Designing a nanobody against a Parcubacteria FAD synthetase

A tyrosine sits beside a proline in a loop of the target, a FAD synthetase from an unclassified member of the Parcubacteria group. The site around it mixes arginines and aspartates with a few hydrophobic side chains.

Target sequence: MISRPPNKVTVQRQPYQTHVVAAGVFDGLHDGHRYYLRAAKRLGDVLTVIVARGQTVQVIKNKTPRYSEKQRRAAVARFPDVDYAVLGNRLSAARPEHRFALLLQLKPDVICLGYDQPVKTPALRRFLNTHGLRTTRIVRARKAPIDKKP

Starting nanobody: QVQLVESGGGLVQAGGSLTLSCVASGRTDSIRPTGWFRQAPGKEREFVAAINFSDGSTNYADSVKGRFTISRDDAKNTVYLQMNSLKPEETAVYYCAAKALDLEGGEYVNKDYWGQGTQVTVSS

Here is the predicted structure of the unmutated complex.
């Protein structure tokens, strides 16, 4: 089994600031994404967004994104609500819980899941508790209202 | 109902020590104390010390480094401020600060909470 080096991520924040982590593919940004990221930012002071690697999408969803992971990360980073945009870890099918390993590096106060993300909250809670992040809050965002512009 | 209750204030001579505590209580499931601010008469409220429960990091105002120590008790939802070598200019009301997620109109929002304050008076 070949392991890959951990993804190094640096986020600057003061101890009194609430650090929020959100995640997604963000393949072609739309109003639903903007709603989600705005909702995530309201949960704290510093928002870090984990953008899925192309390999991750291929492994998990059996799809190739329209945009590269570099393009998707850059687009997310331009949102006014986003303080940091980072690429997720590359995944191994042999160790699926390692998809959460970046959270142990980021140590967020709040994790904001998208309304339709397939992450099972009890499994994520168990992972966090096992690894010393017992106080991290998990919040699932609501679905964006339908926007009917003229 | 959420409350932040500070205690441990009082009168102390210069060079003395006090320990402040702040207990967060109520029905809010995510309120956590984050640290301490202080306000002397006629001055703006200023930062003293902070601690983050998730990553364990701390920060101190330059004026108190080496003399003040912040610590926490996760099980009691409490933060402590050990204040040593106190100076008369540190006379102030010391406020506990906290953050919580409040539900407003069906959406969670990060909110700041403050205690009522505890008086610390350092005599020369």
């Amino acid at each position: 089994m070949i392991s890959r080096p951990p993804n190094k991520v640096t986020v600057q924040r003061q101890p009194y600031q609430t650090h929020v982590v959100a995640a997604g593919v963000f393949d072609g940004l739309h109003d639903g994404h903007r709603y989600y990221l705005r909702a995530a930012k309201r949960l704290g002071d510093v928002l870090t967004v984990i953008v899925a690697r192309g390999q991750t999408v291929q492994v998990i969803k059996n799809k190739t994104p329209r945009y590269s992971e570099k393009q998707r990360r850059a687009a997310v980073a331009r949102f006014p609500d986003v303080d940091y945009a980072v690429l997720g870890n590359r995944l191994s099918a042999a160790r699926p819980e390692h998809r959460f390993a970046l959270l142990l590096q980021l140590k967020p106060d709040v994790i904001c899941l998208g309304y339709d993300q397939p992450v099972k909250t009890p499994a994520l809670r168990r992972f966090l508790n096992t690894h010393g992040l017992r106080t991290t809050r998990i919040v699932r965002a609501r679905k964006a209202p339908i926007d009917k512009k003229p | 109902q959420v409350q932040l209750v500070e205690s441990g204030g009082g009168l102390v001579q210069a060079g003395g020590s006090l320990t402040l505590s702040c207990v967060a209580s109520g029905r809010t499931d995510s309120i956590r104390p984050t640290g301490w601010f202080r306000q002397a008469p006629g001055k703006e409220r200023e930062f003293v010390a902070a601690i983050n429960f998730s990553d364990g990091s701390t920060n101190y105002a330059d004026s108190v480094k080496g003399r003040f120590t912040i610590s926490r008790d996760d099980a009691k939802n409490t933060v402590y401020l050990q204040m040593n070598s106190l100076k008369p200019e540190e006379t102030a009301v010391y406020y506990c600060a906290a953050k919580a997620l409040d539900l407003e109109g069906g959406e969670y929002v990060n909110k700041d909470y403050w205690g009522q304050g505890t008086q610390v008076t350092v005599s020369s």

All structures and outcomes here are computed from models of the interface, not measured. Residues are numbered sequentially along each chain, not by an antibody scheme. Every substitution is made in the working design, the best nanobody so far.

Trial 1 is Ser30Asp + Ser57Thr, and its predicted binding underperforms the starting design. In CDR1, Ser30 hydrogen-bonds to and rests against the target's Arg137. Aspartate hardly reaches that arginine despite the opposite charge, and the binder's Asp29 loses its salt bridge to it. Position 57 only grazes the target's Pro15 either way.

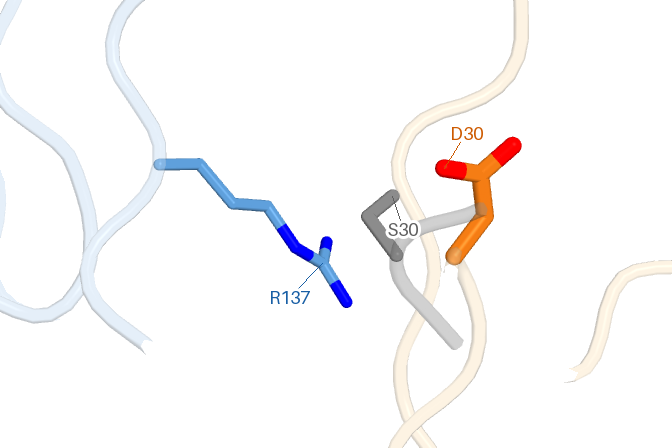
Ser30Asp beside the target's Arg137, with the old side chain gray, the new one orange and the target blue. Throughout, dashed lines are the polar contacts of just the one model drawn; the text follows the consensus of the predictions, so the two can differ.

For trial 2, Ser54Leu + Glu107Gly, predicted affinity declines sharply. Ser54 in CDR2 hydrogen-bonds to the target's Asp109 and Pro108 backbone, while Glu107 in CDR3 bonds to the target's Tyr35 and pairs with its Arg42. Neither new side chain can make such bonds, but the variant cannot be placed reliably, so its contacts are unknown.

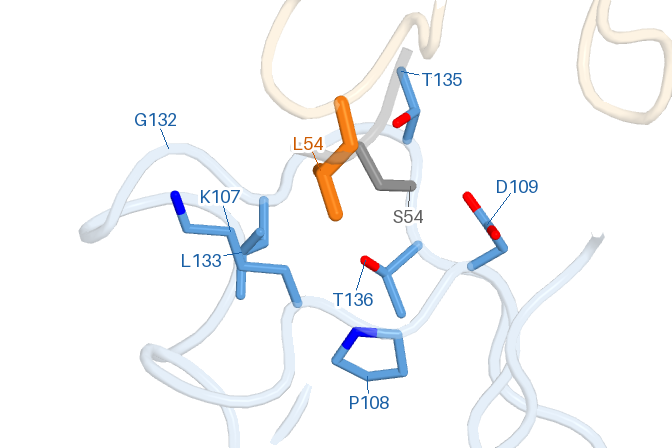
Ser54Leu near the target's Pro108, Asp109 and Thr135.

In silico, the affinity of Gly106Tyr, trial 3, falls far below the working design's. Packing against the target's Arg142 replaces a backbone hydrogen bond to it, and the binder's Asp29 again loses its salt bridge. Glycine may permit a CDR3 shape that larger residues disturb.

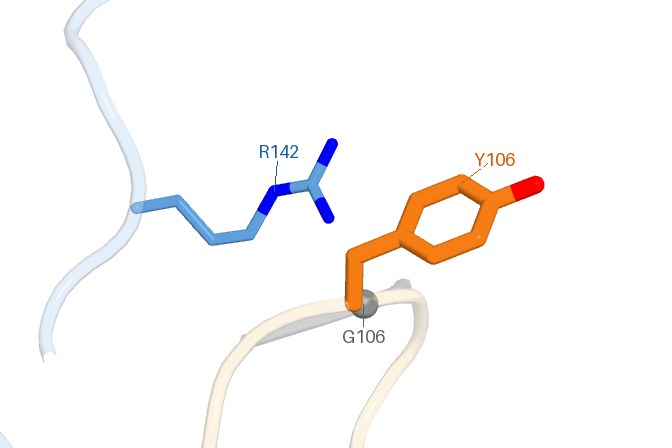
Gly106Tyr beside the target's Arg142.

Trial 4, Ala50Tyr + Glu107Tyr, greatly underperforms the working design in modelled binding. The small Ala50 lies against the target's loop tyrosine, Tyr16, where a second ring may not fit, and position 107 loses its charge. With no trustworthy pose, neither explanation can be checked.

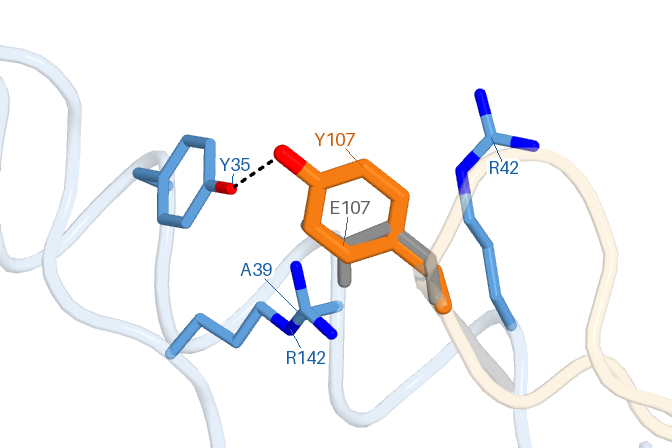
Glu107Tyr among the target's Tyr35, Arg42 and Arg142.

With Ser54Ile + Gly106Phe in trial 5, computed affinity drops steeply. Again no dependable pose emerges. The pair removes the hydroxyl that bonds to the target's Asp109 and puts a ring at binder position 106, where tyrosine alone is already costly.

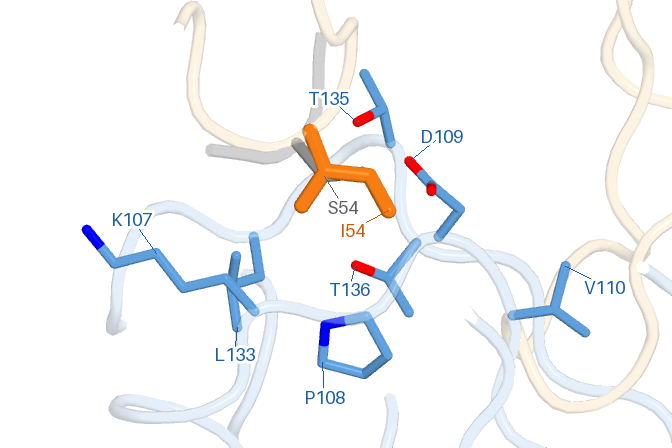
Ser54Ile laid onto the earlier design's pose, near the target's Pro108, Asp109 and Thr135.

Trial 6 is Pro33Thr, whose modelled affinity improves over the working design. Proline has no steady target contact, whereas threonine packs against the target's Tyr16. CDR1 contacts shift too: the binder's Arg32 gains the target's Thr18 and Asp109, while Asp29's salt bridge and Ser30's contacts with the target's Arg137 disappear. Removing the rigid proline plausibly lets the loop resettle. Pro33Thr is carried forward.

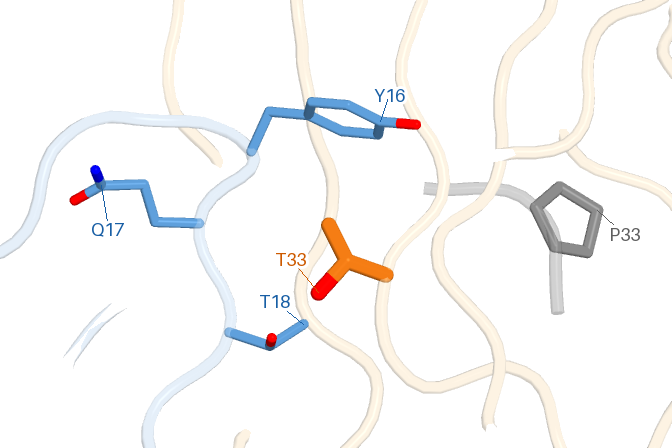
Pro33Thr by the target's Tyr16, Gln17 and Thr18, with the old binder laid onto the new pose.

In trial 7, Gly35Ser, predicted binding parallels the working design. Both residues merely brush the target's Tyr16, and the binder's Phe47 takes over from Ala50 in packing against that ring. The substitution is not kept.

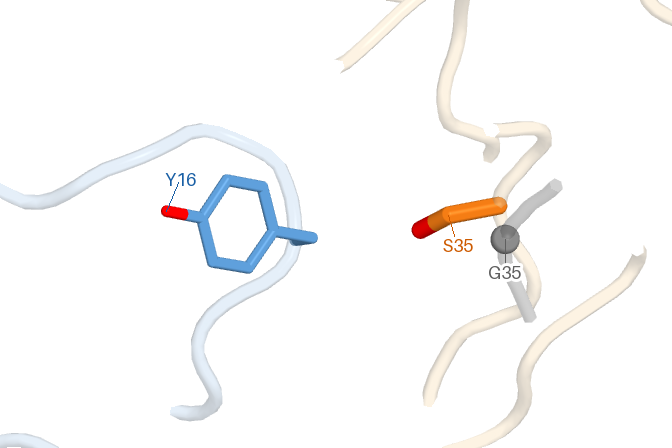
Gly35Ser beside the target's Tyr16.

For Phe53Asn + Asn59Ile, trial 8, expected affinity declines heavily. Isoleucine lies against the target's Pro15 just as asparagine does, but position 53 loses its backbone hydrogen bond to the target's Thr135. The binder's Arg32 and Ser54 also stop packing against the target's Asp109. This edge seems to loosen, though either substitution could be responsible.

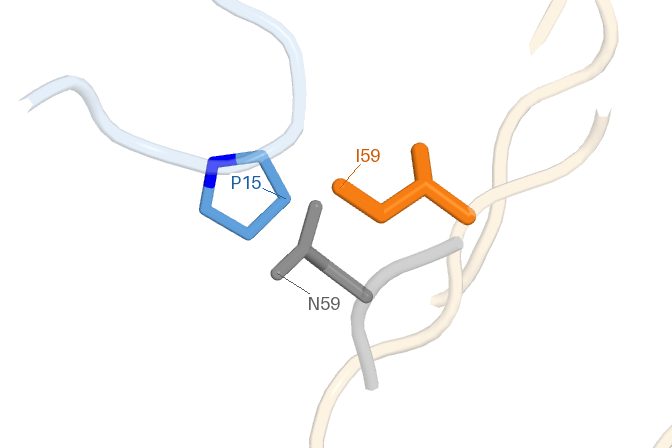
Asn59Ile beside the target's Pro15.

In silico, Val109Ala in trial 9 is on par with the working design. Either side chain only skims the target's Arg42 and Leu43, so there is apparently little to lose. Valine stays.

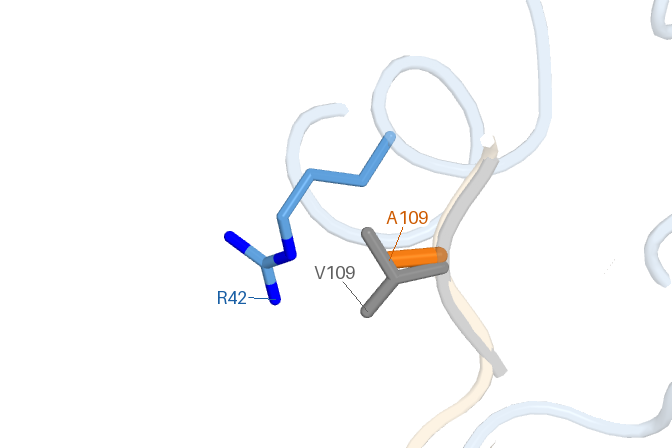
Val109Ala beside the target's Arg42.

Trial 10, Ser54Thr + Asp112Glu, outperforms the working design in predicted binding. Both substitutions preserve a hydrogen bond, Thr54 to the target's Asp109 and Glu112 to its Tyr16. The binder's Thr33 and Asn52 gain bonds to the backbone of the target's Pro15, while its Phe47, Ala97 and Ala98 give up contacts with that loop. The added methyl or the longer acid may adjust the fit, but their effects cannot be separated. Both are carried forward.

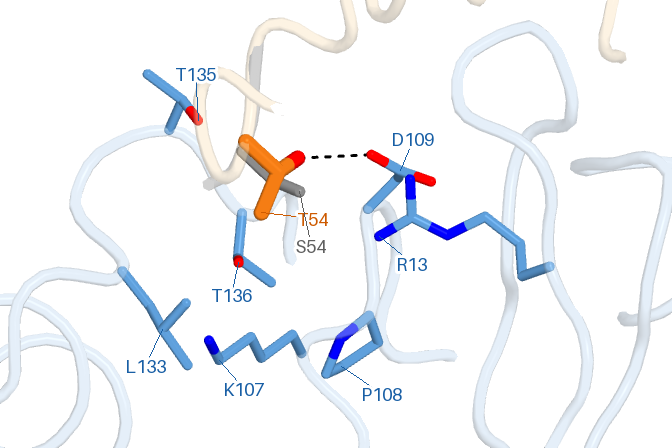
Ser54Thr near the target's Lys107, Asp109 and Thr135.

For trial 11, the reversal Thr33Pro, computed affinity declines. Position 33 loses its packing against the target's Tyr16 and its bond to the Pro15 backbone, which proline has no donor to make. The binder's Phe37 also leaves Tyr16, adding to the case for threonine.

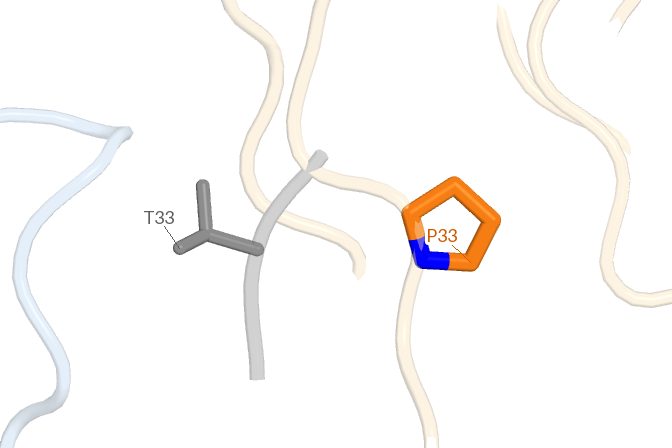
Thr33Pro with the old binder laid onto the new pose and no target residue close enough to draw.

Trial 12 is Arg32Leu + Tyr108Pro, with modelled affinity about level with the working design. Leucine gives up a bond to the target's Thr135 backbone, but reaches its Val110 and removes a positive charge near its Arg137. Proline loses most of the tyrosine's contact with the target's Val139. Gains and losses may cancel, and neither substitution is kept.

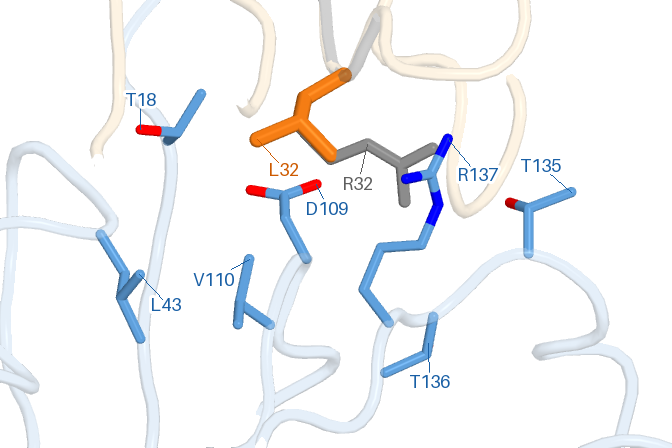
Arg32Leu among the target's Thr18, Asp109, Val110 and Arg137.

In trial 13, Gly35Ser + Leu101Val, predicted binding falls far short of the working design. Leu101 spans the target's Leu43, Val110 and Arg137, and the shorter valine no longer reaches Leu43. The binder's Phe37 and Lys99 also lose packing against the target's Tyr16. Since Gly35Ser alone is neutral in an earlier design, Leu101Val is the likelier cause.

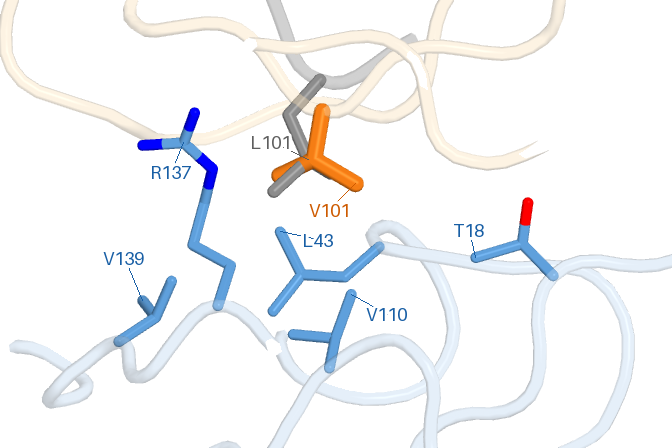
Leu101Val facing the target's Leu43, Val110 and Arg137.

With Tyr108Trp, trial 14, expected affinity holds steady. The larger ring keeps the target's Val139 and adds its Arg137, but the binder's Asn110 loses a hydrogen bond to the target's Asp45, perhaps offsetting the gain. Tyrosine stays.

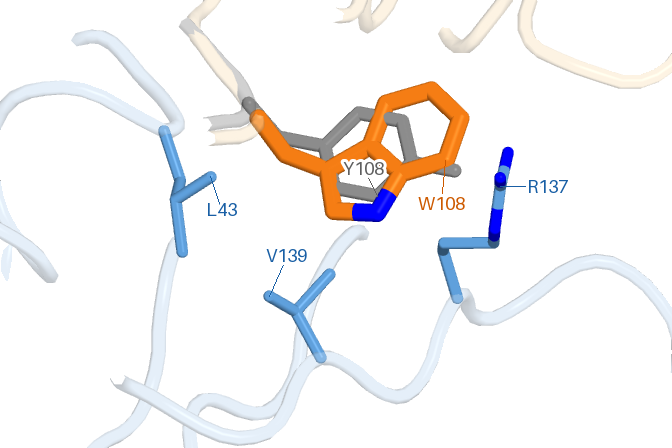
Tyr108Trp near the target's Leu43, Arg137 and Val139.

In silico, Arg32Leu alone, trial 15, roughly matches the working design. Leucine settles against the target's Thr18 and Val110 and removes the like-charge pairing with its Arg137. However, bonds to the target's Thr135 and Pro15 backbones vanish, as in trial 12. Arginine stays.

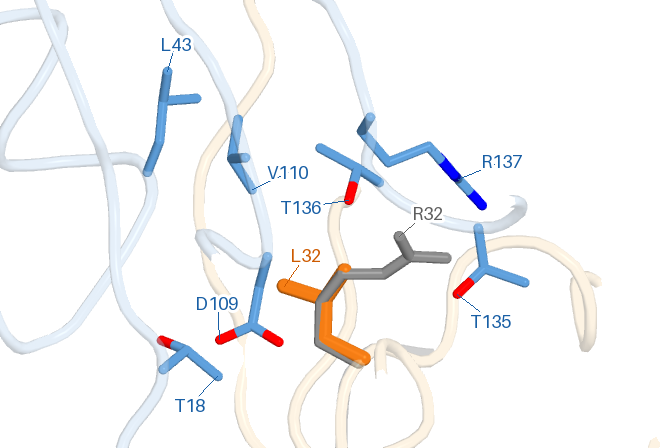
Arg32Leu near the target's Thr18, Val110 and Arg137.

Trial 16 is Glu107Gly, and its predicted binding parallels the working design. Glycine forfeits a hydrogen bond to the target's Tyr35 and salt bridges to its Arg42 and Arg142, so the contacts do not explain the tie. The result points toward Ser54Leu as the trouble in trial 2, although the surrounding design differs. Glutamate stays.

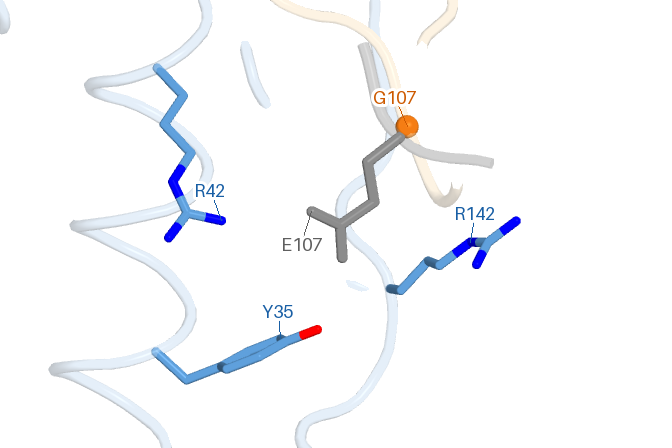
Glu107Gly by the target's Tyr35, Arg42 and Arg142.

For trial 17, Ala97Arg, computed affinity declines sharply. Alanine scarcely meets the target's Tyr16, and arginine adds a bond to its backbone. Yet the binder's Phe37 and Lys99 lose their packing against that tyrosine, and Lys99 also stops packing against the target's Asp45. The long, charged side chain probably crowds its neighbours.

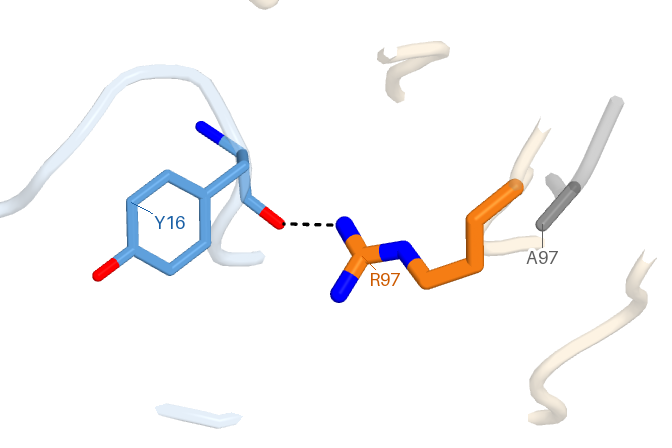
Ala97Arg beside the target's Tyr16.

The best design overall carries Pro33Thr + Ser54Thr + Asp112Glu. It is predicted to bind far better than the start, with a confidently modelled interface.

Final sequence: QVQLVESGGGLVQAGGSLTLSCVASGRTDSIRTTGWFRQAPGKEREFVAAINFTDGSTNYADSVKGRFTISRDDAKNTVYLQMNSLKPEETAVYYCAAKALDLEGGEYVNKEYWGQGTQVTVSS

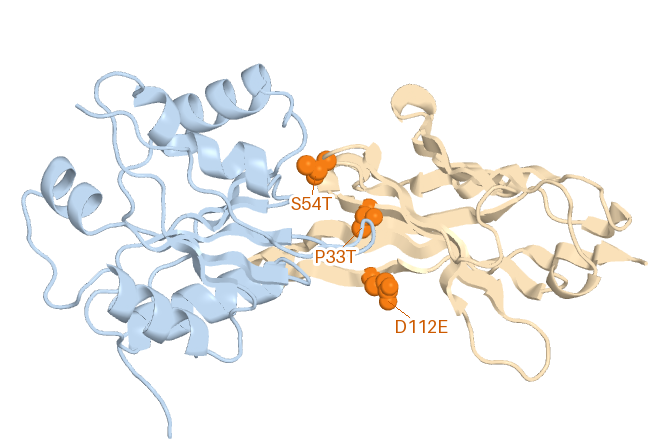
The final complex, with the target pale blue, the binder pale orange and the side chains that differ from the start as orange spheres.

The predictions favor a binder that closely surrounds the target's Pro15 and Tyr16, using Thr33, Phe37, Ala50, Asn52, Lys99 and an acid at 112. They favor a small hydroxyl side chain at binder position 54 for the target's Asp109, and apparently leucine's full reach at 101 for the target's Leu43 and Val110. The binder's Lys99 also pairs with the target's Asp45, while its Phe53 and Asn110 supply backbone hydrogen bonds.

On the binder, the predictions disfavor proline at 33, an aromatic ring at 106 and arginine at 97. Paired substitutions also cast doubt on large hydrophobic residues at 54, tyrosine at 50 and aspartate at 30. Positions 32, 107, 108 and 109 tolerate some change without gain. At this site, preserving the fit of neighbouring residues appears to matter more than adding any single bond.